Mutating a minibinder against an SH3 domain-containing protein

Our target is an SH3 domain-containing protein.

Target sequence: MEYKVVKEYQDAPDSPIQVVTGEVLDFVEESDPKGDWANWVLCRGNNKQGWVPKQILDIDAGAVTVLEDYTAVEHSLKLGEQVVKIYELNGWIWCRKLDSSEQEAWAPLNHLVSI

Starting minibinder: QQQQSSAAADARRRRKRKLIIRVLKRLIRRLQQLNSTDAYVQRLLRLLQIVLQELEAIARQGSEESAAAEEALFRQSREYRWAARQILFEAEQQ

This is the structural model for those sequences.
């Protein structure tokens, strides 16, 4: 399914967290369930920290075990760009730009319209 | 030292396999609990069940060649697992 960018997005983080299946990290906090970005957990590991979807974590006693390989890399989006959705979670899509070769990253759905 | 590194890698692979099987079982169970009649949900459920059956068969074989096959199968099913998570997430918002 294809989407078109209708609102620019330039807030991609400089050092997105990357985690692998089976990795154990510290649980820091959960996002506000009533906020715009519900169902994320702030995880801290050795020299890394970042938000990870709650659905791919097993949370136990202040620790998280990662259930899927995950990277928090985000696209920068300019008006009129088009992307192809690969999958979707928590108001974001993992997607590839149509005019670009192979880079996959997250894009916020509230900046996109389906086409 | 090389044997130690290989033994550690094998242990991580076995641990990952156990985790992957548990993940698939949980996703399948939760999708079944929705009692959905949606054809897409039913097709996704069948695909996940096939992946689980193949992984369990590989685990029973105990083959030294199984590590690459397991990783390929898990990688090939990634979109199915993420689609399942989105469906379950949307169901919780209802």
């Amino acid at each position: 399914m294809e989407y078109k960018v209708v609102k620019e997005y330039q807030d991609a983080p400089d050092s997105p967290i990357q985690v692998v299946t089976g990795e154990v990290l510290d649980f820091v906090e959960e996002s506000d369930p009533k906020g715009d970005w519900a169902n994320w957990v702030l995880c801290r590991g050795n020299n890394k920290q970042g938000w990870v979807p709650k659905q791919i974590l097993d949370i136990d006693a202040g620790a998280v075990t990662v259930l899927e390989d995950y990277t928090a890399v985000e696209h920068s989006l300019k008006l009129g760009e088009q992307v192809v959705k690969i999958y979707e979670l928590n108001g974001w899509i993992w997607c590839r730009k149509l005019d670009s070769s192979e880079q996959e990253a997250w894009a916020p759905l509230n900046h996109l319209v389906s086409i | 030292q090389q044997q130690q590194s290989s033994a550690a890698a094998d242990a991580r692979r076995r641990r990952k396999r156990k985790l992957i099987i548990r993940v698939l079982k949980r996703l399948i169970r939760r999708l079944q609990q929705l009692n959905s009649t949606d054809a897409y949900v039913q097709r996704l459920l069948r695909l996940l069940q096939i992946v689980l059956q193949e992984l369990e068969a590989i685990a029973r074989q105990g083959s030294e060649e199984s590590a690459a096959a397991e990783e390929a199968l898990f990688r090939q099913s990634r979109e199915y697992r993420w689609a399942a998570r989105q469906i379950l997430f949307e169901a919780e918002q209802q």

All the structures and binding outcomes here come from computation, and none has been measured.

We begin with L19G/R78S, and predicted affinity decreases. In the starting design, L19 on the binder's first helix rests against target T21, while R78 on the third helix only grazes target E68 and Y87. The variant cannot be placed reliably, so we have no new contacts to inspect. Losing the leucine's packing may contribute, and the starting design remains the baseline.

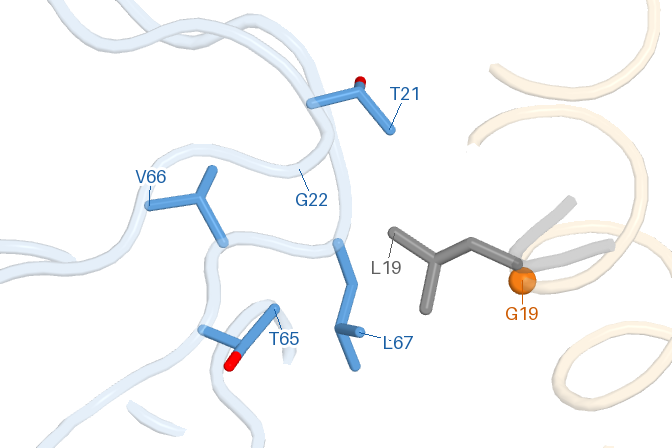
L19G laid onto the earlier pose near target T21, G22 and L67, with the old side chain gray, the new one orange and target residues blue. Here and below, any dashes link polar atoms that lie close in one sampled model; the text counts only contacts that most of the models share.

Round two, K16I/L19H, brings a large decrease in predicted affinity. Both original side chains lie on the first helix and touch target T21. The mutations remove a positive charge and replace a greasy leucine with a polar ring. No dependable pose emerges, so we cannot tell which is harder to accommodate.

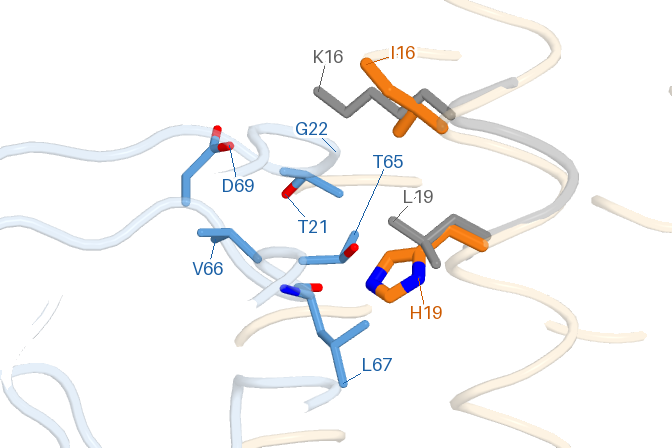
K16I/L19H laid onto the earlier pose near target T21, G22, L67 and D69.

With R81H/W82I in round three, predicted affinity again decreases sharply. On the third helix, R81 forms a salt bridge with target E68, and W82 lies against target I56, Y87, L89 and W106. The variant's placement is uncertain, but histidine is shorter than arginine and mostly neutral, and isoleucine offers much less surface than tryptophan. Both interactions probably suffer.

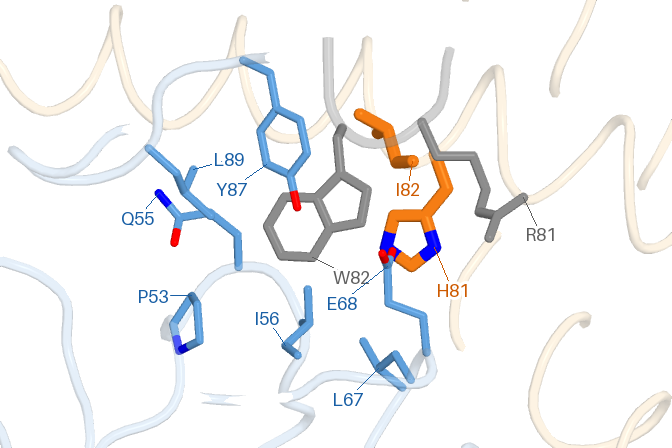
R81H/W82I with target I56, E68, Y87 and L89.

Round four tries V23I/Q86D, and predicted affinity decreases. Binder V23 sits against target L67, and binder Q86 against target E88. Isoleucine could crowd the first contact, while aspartate would put one negative charge beside another at the second. Without a trustworthy pose, both explanations remain inferences.

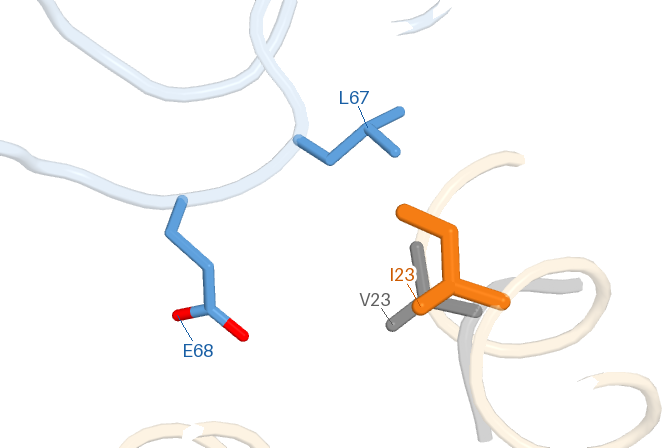
V23I laid onto the earlier pose beside target L67 and E68.

In round five, A72R/F89W increases predicted affinity. Both positions are on the third helix, but residue 72 makes no lasting contact as either alanine or arginine. Binder F89 touches target N90, whereas W89 hydrogen-bonds to it and also reaches target L89. Binder W82 gains contact with target E68 as well. Tryptophan's larger ring and its NH donor are a plausible source of the gain, though the mutations are not tested apart. We carry both into the new baseline.

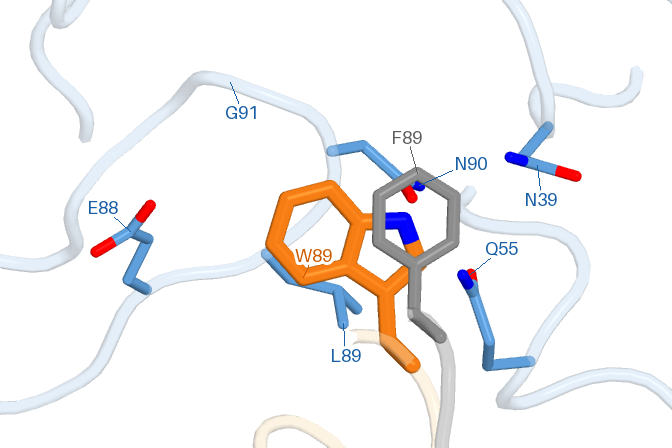
F89W with target Q55, L89 and N90.

Round six is L19G/R78S/R85I, and predicted affinity increases as the binder shifts on the target. Binder R85 gives up a salt bridge with target E68 and a hydrogen bond to the Q55 backbone, and I85 settles against target Q55 and L67. Binder R78, which in the baseline hydrogen-bonds to target Y87 and the D69 backbone, becomes a serine bonded to E68. Binder L19, now lying on target L67, becomes a glycine that merely brushes T21 and G22.

The shift spreads along the interface. Binder R22 bonds to the backbone of target G22, V23 reaches target T21, and R26 pairs with target D58. Meanwhile binder K16 leaves target T21, and W82 leaves target Y87 and L89. Notice that L19G/R78S lowered predicted affinity in round one. Here it comes with R85I and on top of A72R/F89W, so its effect may depend on that company, perhaps by making room for the new pose. All three mutations enter the baseline.

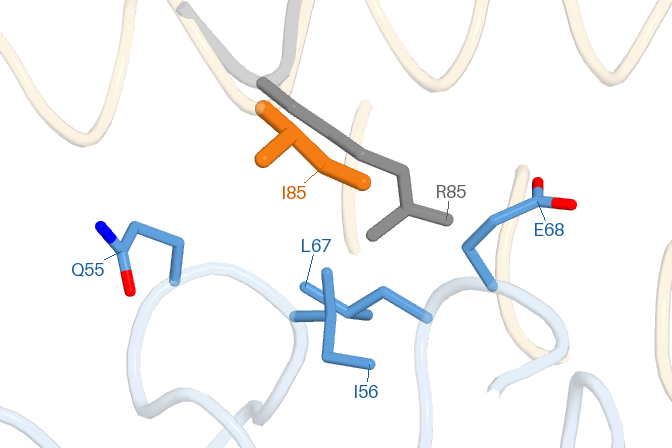
R85I with target Q55, I56, L67 and E68, the old binder laid onto the new pose.

For R30F/R81Q, in round seven, the decrease in predicted affinity is large. Binder R30 forms a salt bridge with target D58. Binder R81 forms one with target E68 and also hydrogen-bonds to T21 and the L67 backbone. The variant finds no convincing pose. Neither replacement is charged, so the likely cost is lost pairing with these acidic residues, although we cannot divide it between the sites.

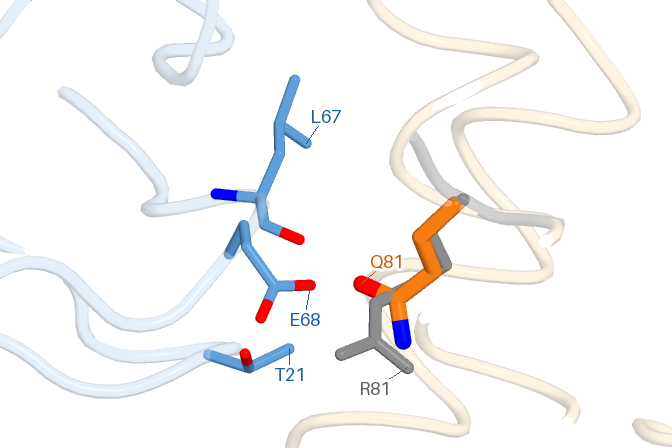
R81Q laid onto the earlier pose near target T21, L67 and E68.

Round eight makes R26L/R30K, and predicted affinity increases. In the baseline, both arginines reach from the first helix to target D58, and R26 also touches T65. Now L26 lies against both of these strand residues, while K30 keeps a salt bridge to D58 and packs against it too. One positive partner seems enough for this aspartate, leaving position 26 free to supply nonpolar surface. The pair joins the baseline.

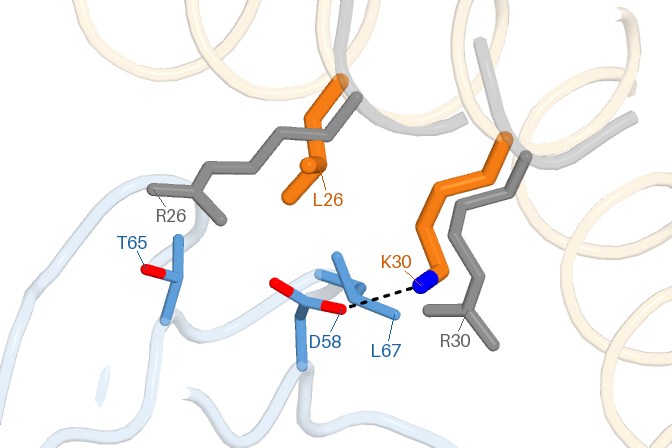
R26L/R30K with target D58, T65 and L67.

Predicted affinity is essentially unchanged by L45I/E79R in round nine. Binder position 45, on the second helix, and position 79, on the third, make no sustained contact with the target before or after. Even a charge reversal seems to matter little here, and we keep the baseline.

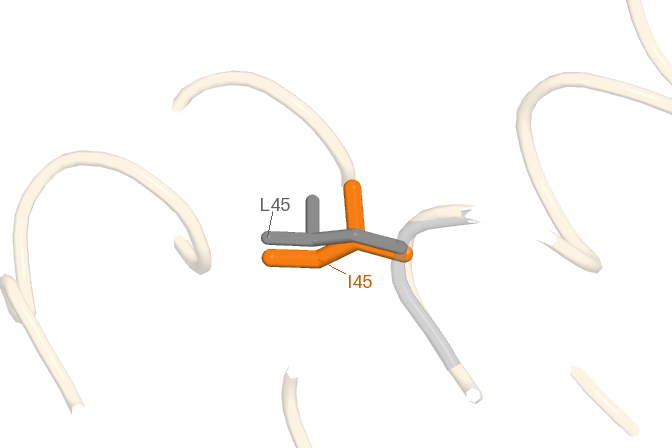
L45I, with no target residue near enough to draw.

Round ten, A7P/I58V, also leaves predicted affinity about where it was. These binder positions, early in the first helix and within the second, stay off the interface. Binder R22 loses its hydrogen bond to the target G22 backbone, which hints that the bond contributes little. Neither mutation is kept.

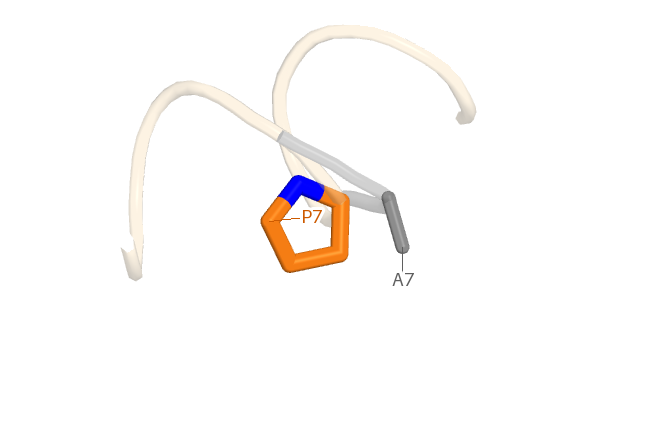
A7P, with no target residue close enough to show.

Next, in round eleven, comes S5N/E70D, with no appreciable change in predicted affinity. These conservative swaps on the first and third helices involve no persistent target contact. A salt bridge appears between binder K16 and target D69 without any evident benefit, so the baseline stands.

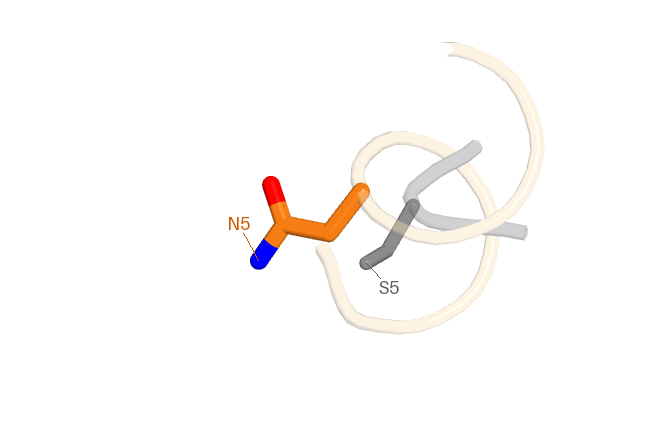
S5N, with no target residue within drawing range.

Round twelve introduces I85L/W89F, and predicted affinity decreases steeply. In the baseline pose, binder W89 spreads across target N39, K54 and Q55, but phenylalanine retains only Q55. Leucine at 85 keeps target L67 and trades Q55 for I56, and binder L27 loses its own contact with L67. The smaller ring probably covers these loops less well, and the differently branched leucine may disturb the fit nearby. Hydrophobic character alone does not seem sufficient.

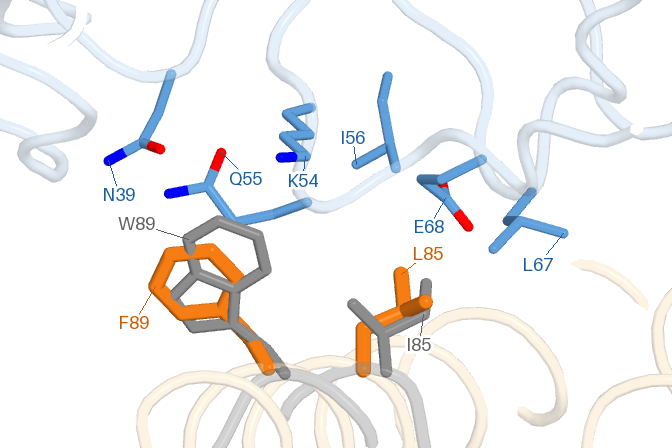
I85L/W89F with target N39, K54, Q55, I56 and L67.

G19L/W82Y/I85V, in round thirteen, gives another large decrease in predicted affinity. Binder W82 lies on target I56 and E68, whereas tyrosine shows only a backbone hydrogen bond to E68. Valine at 85 reaches target Q55 and L67 as isoleucine does, with less bulk. The restored L19 meets target G22, and target T21 loses binder I20 while gaining packing from R81. Thinner packing along the third helix is a reasonable explanation, but the leucine may also be awkward in the shifted pose.

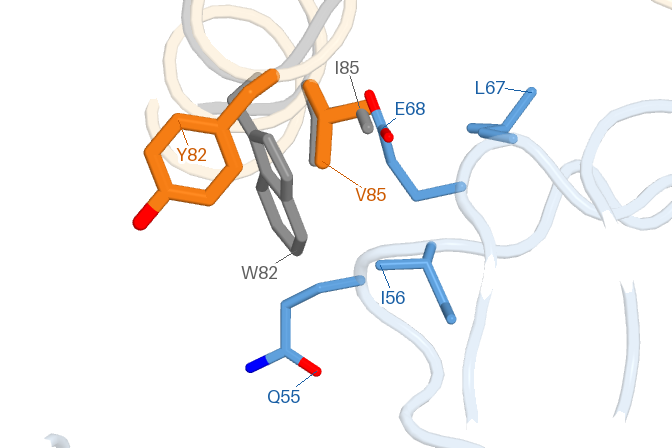
W82Y/I85V with target Q55, I56, L67 and E68.

In round fourteen, predicted affinity decreases with L26A/S78Q. Alanine hardly reaches target D58 and loses the leucine's contact with T65. Glutamine only skims target E68, where serine makes a hydrogen bond. Binder I20 also leaves target T21, and R81 loses its bond to the L67 backbone. A new salt bridge between binder E92 and target K54 apparently cannot compensate. Side-chain length seems to matter at both sites, with one now too short and the other perhaps too long.

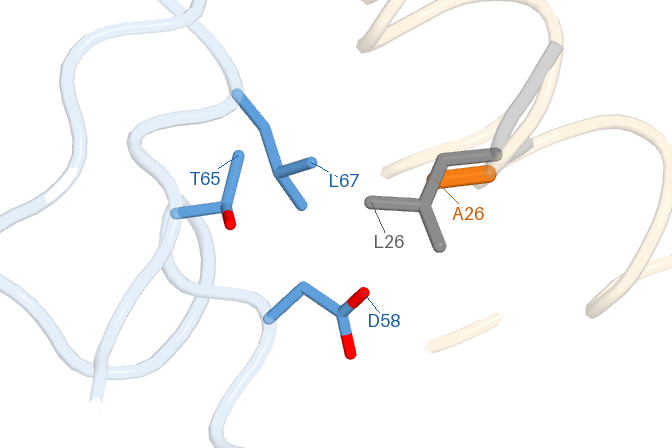
L26A with target D58, T65 and L67.

Round fifteen tests R22A/E65D, and predicted affinity holds about level. Alanine removes the hydrogen bond from binder R22 to the target G22 backbone, while binder position 65, in a loop, has no regular target contact either way. As in round ten, that bond looks dispensable. With nothing gained, the baseline keeps its arginine.

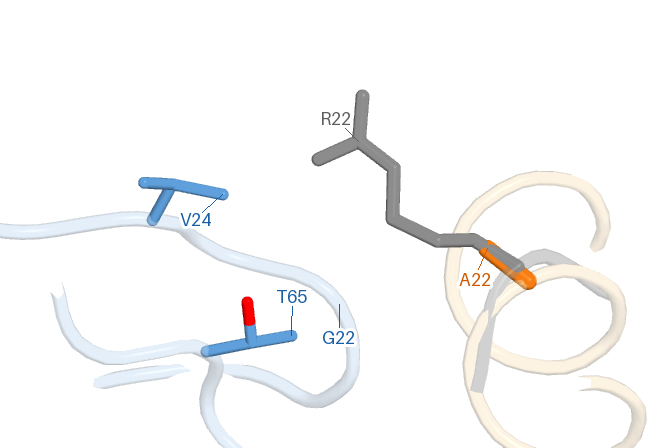
R22A with target G22, V24 and T65.

With V23I/L26W in round sixteen, predicted affinity decreases greatly. Binder V23 fits against target T21 and L67, and L26 against target D58 and T65. Both replacements add bulk to the same face of the first helix, and the variant has no reliable placement. Crowding is a plausible reason. V23I also featured in the decrease of round four, but on neither occasion does it act alone.

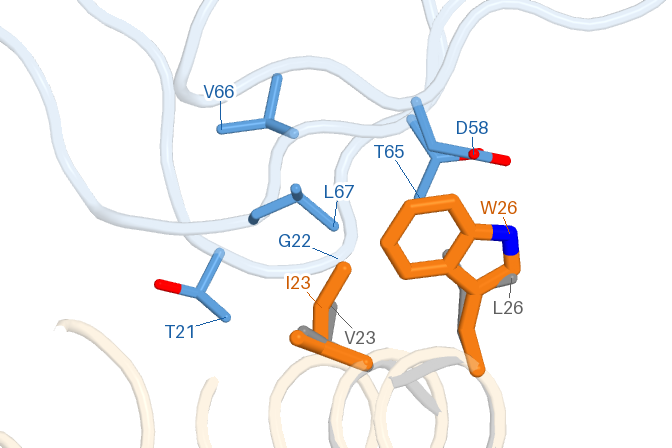
V23I/L26W laid onto the earlier pose near target T21, D58, T65 and L67.

Round seventeen is V23K/K30R, and the result is a large decrease in predicted affinity, again without a credible pose. Binder K30 pairs with target D58, something arginine also did at this position in an earlier baseline. Suspicion therefore falls more on V23K, which puts a long, charged side chain where a small nonpolar one meets target T21 and L67.

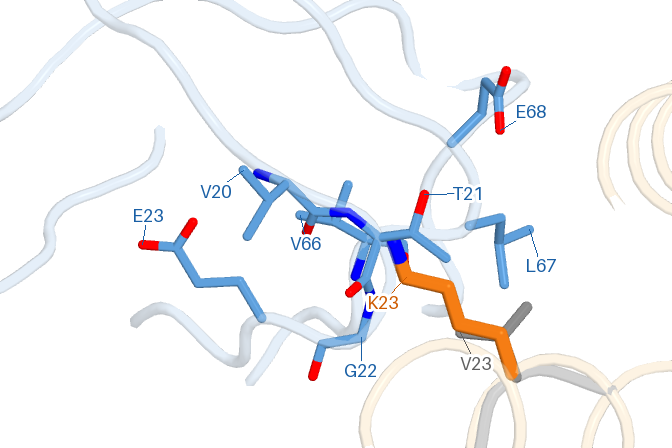
V23K laid onto the earlier pose near target T21, G22, L67 and E68.

The best design overall is the baseline from round eight, carrying L19G/R26L/R30K/A72R/R78S/R85I/F89W. Its predicted affinity is far higher than that of the starting design, and its interface is modelled with confidence.

Final minibinder: QQQQSSAAADARRRRKRKGIIRVLKLLIRKLQQLNSTDAYVQRLLRLLQIVLQELEAIARQGSEESAAAEERLFRQSSEYRWAAIQILWEAEQQ

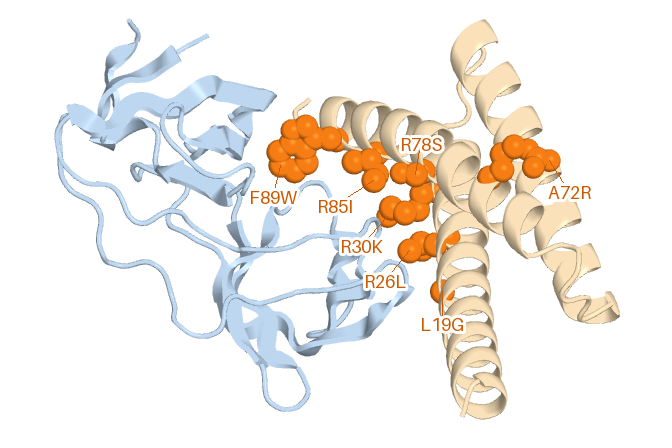
The whole final complex, with the target pale blue, the binder pale orange and side chains that differ from the start as orange spheres.

So what does this target want from a binder? Bearing in mind that the mutations always come in groups, the predictions favor closely fitted nonpolar side chains from the first and third helices. On the first, that means a small valine at 23 against target T21 and L67, flanked by binder I20 and L27, and a medium-sized leucine at 26 over target D58 and T65. On the third, it means isoleucine at 85 against target Q55 and L67, with broad tryptophan rings at 82, over target I56 and E68, and at 89, over target N39, K54 and Q55.

Around that packing, the predictions favor a positive partner for each acidic anchor: binder K30 for target D58 and binder R81 for target E68, with a short hydrogen-bonding serine at 78. Glycine at 19 suits the final pose, though its value appears to depend on context. They argue against neutralizing positions 30 and 81, shrinking the tryptophans, reshaping residue 85, adding bulk or charge at 23, or making residue 26 much larger or smaller. The bond from binder R22 appears optional, and the swaps confined to positions off the interface offer no predicted gain.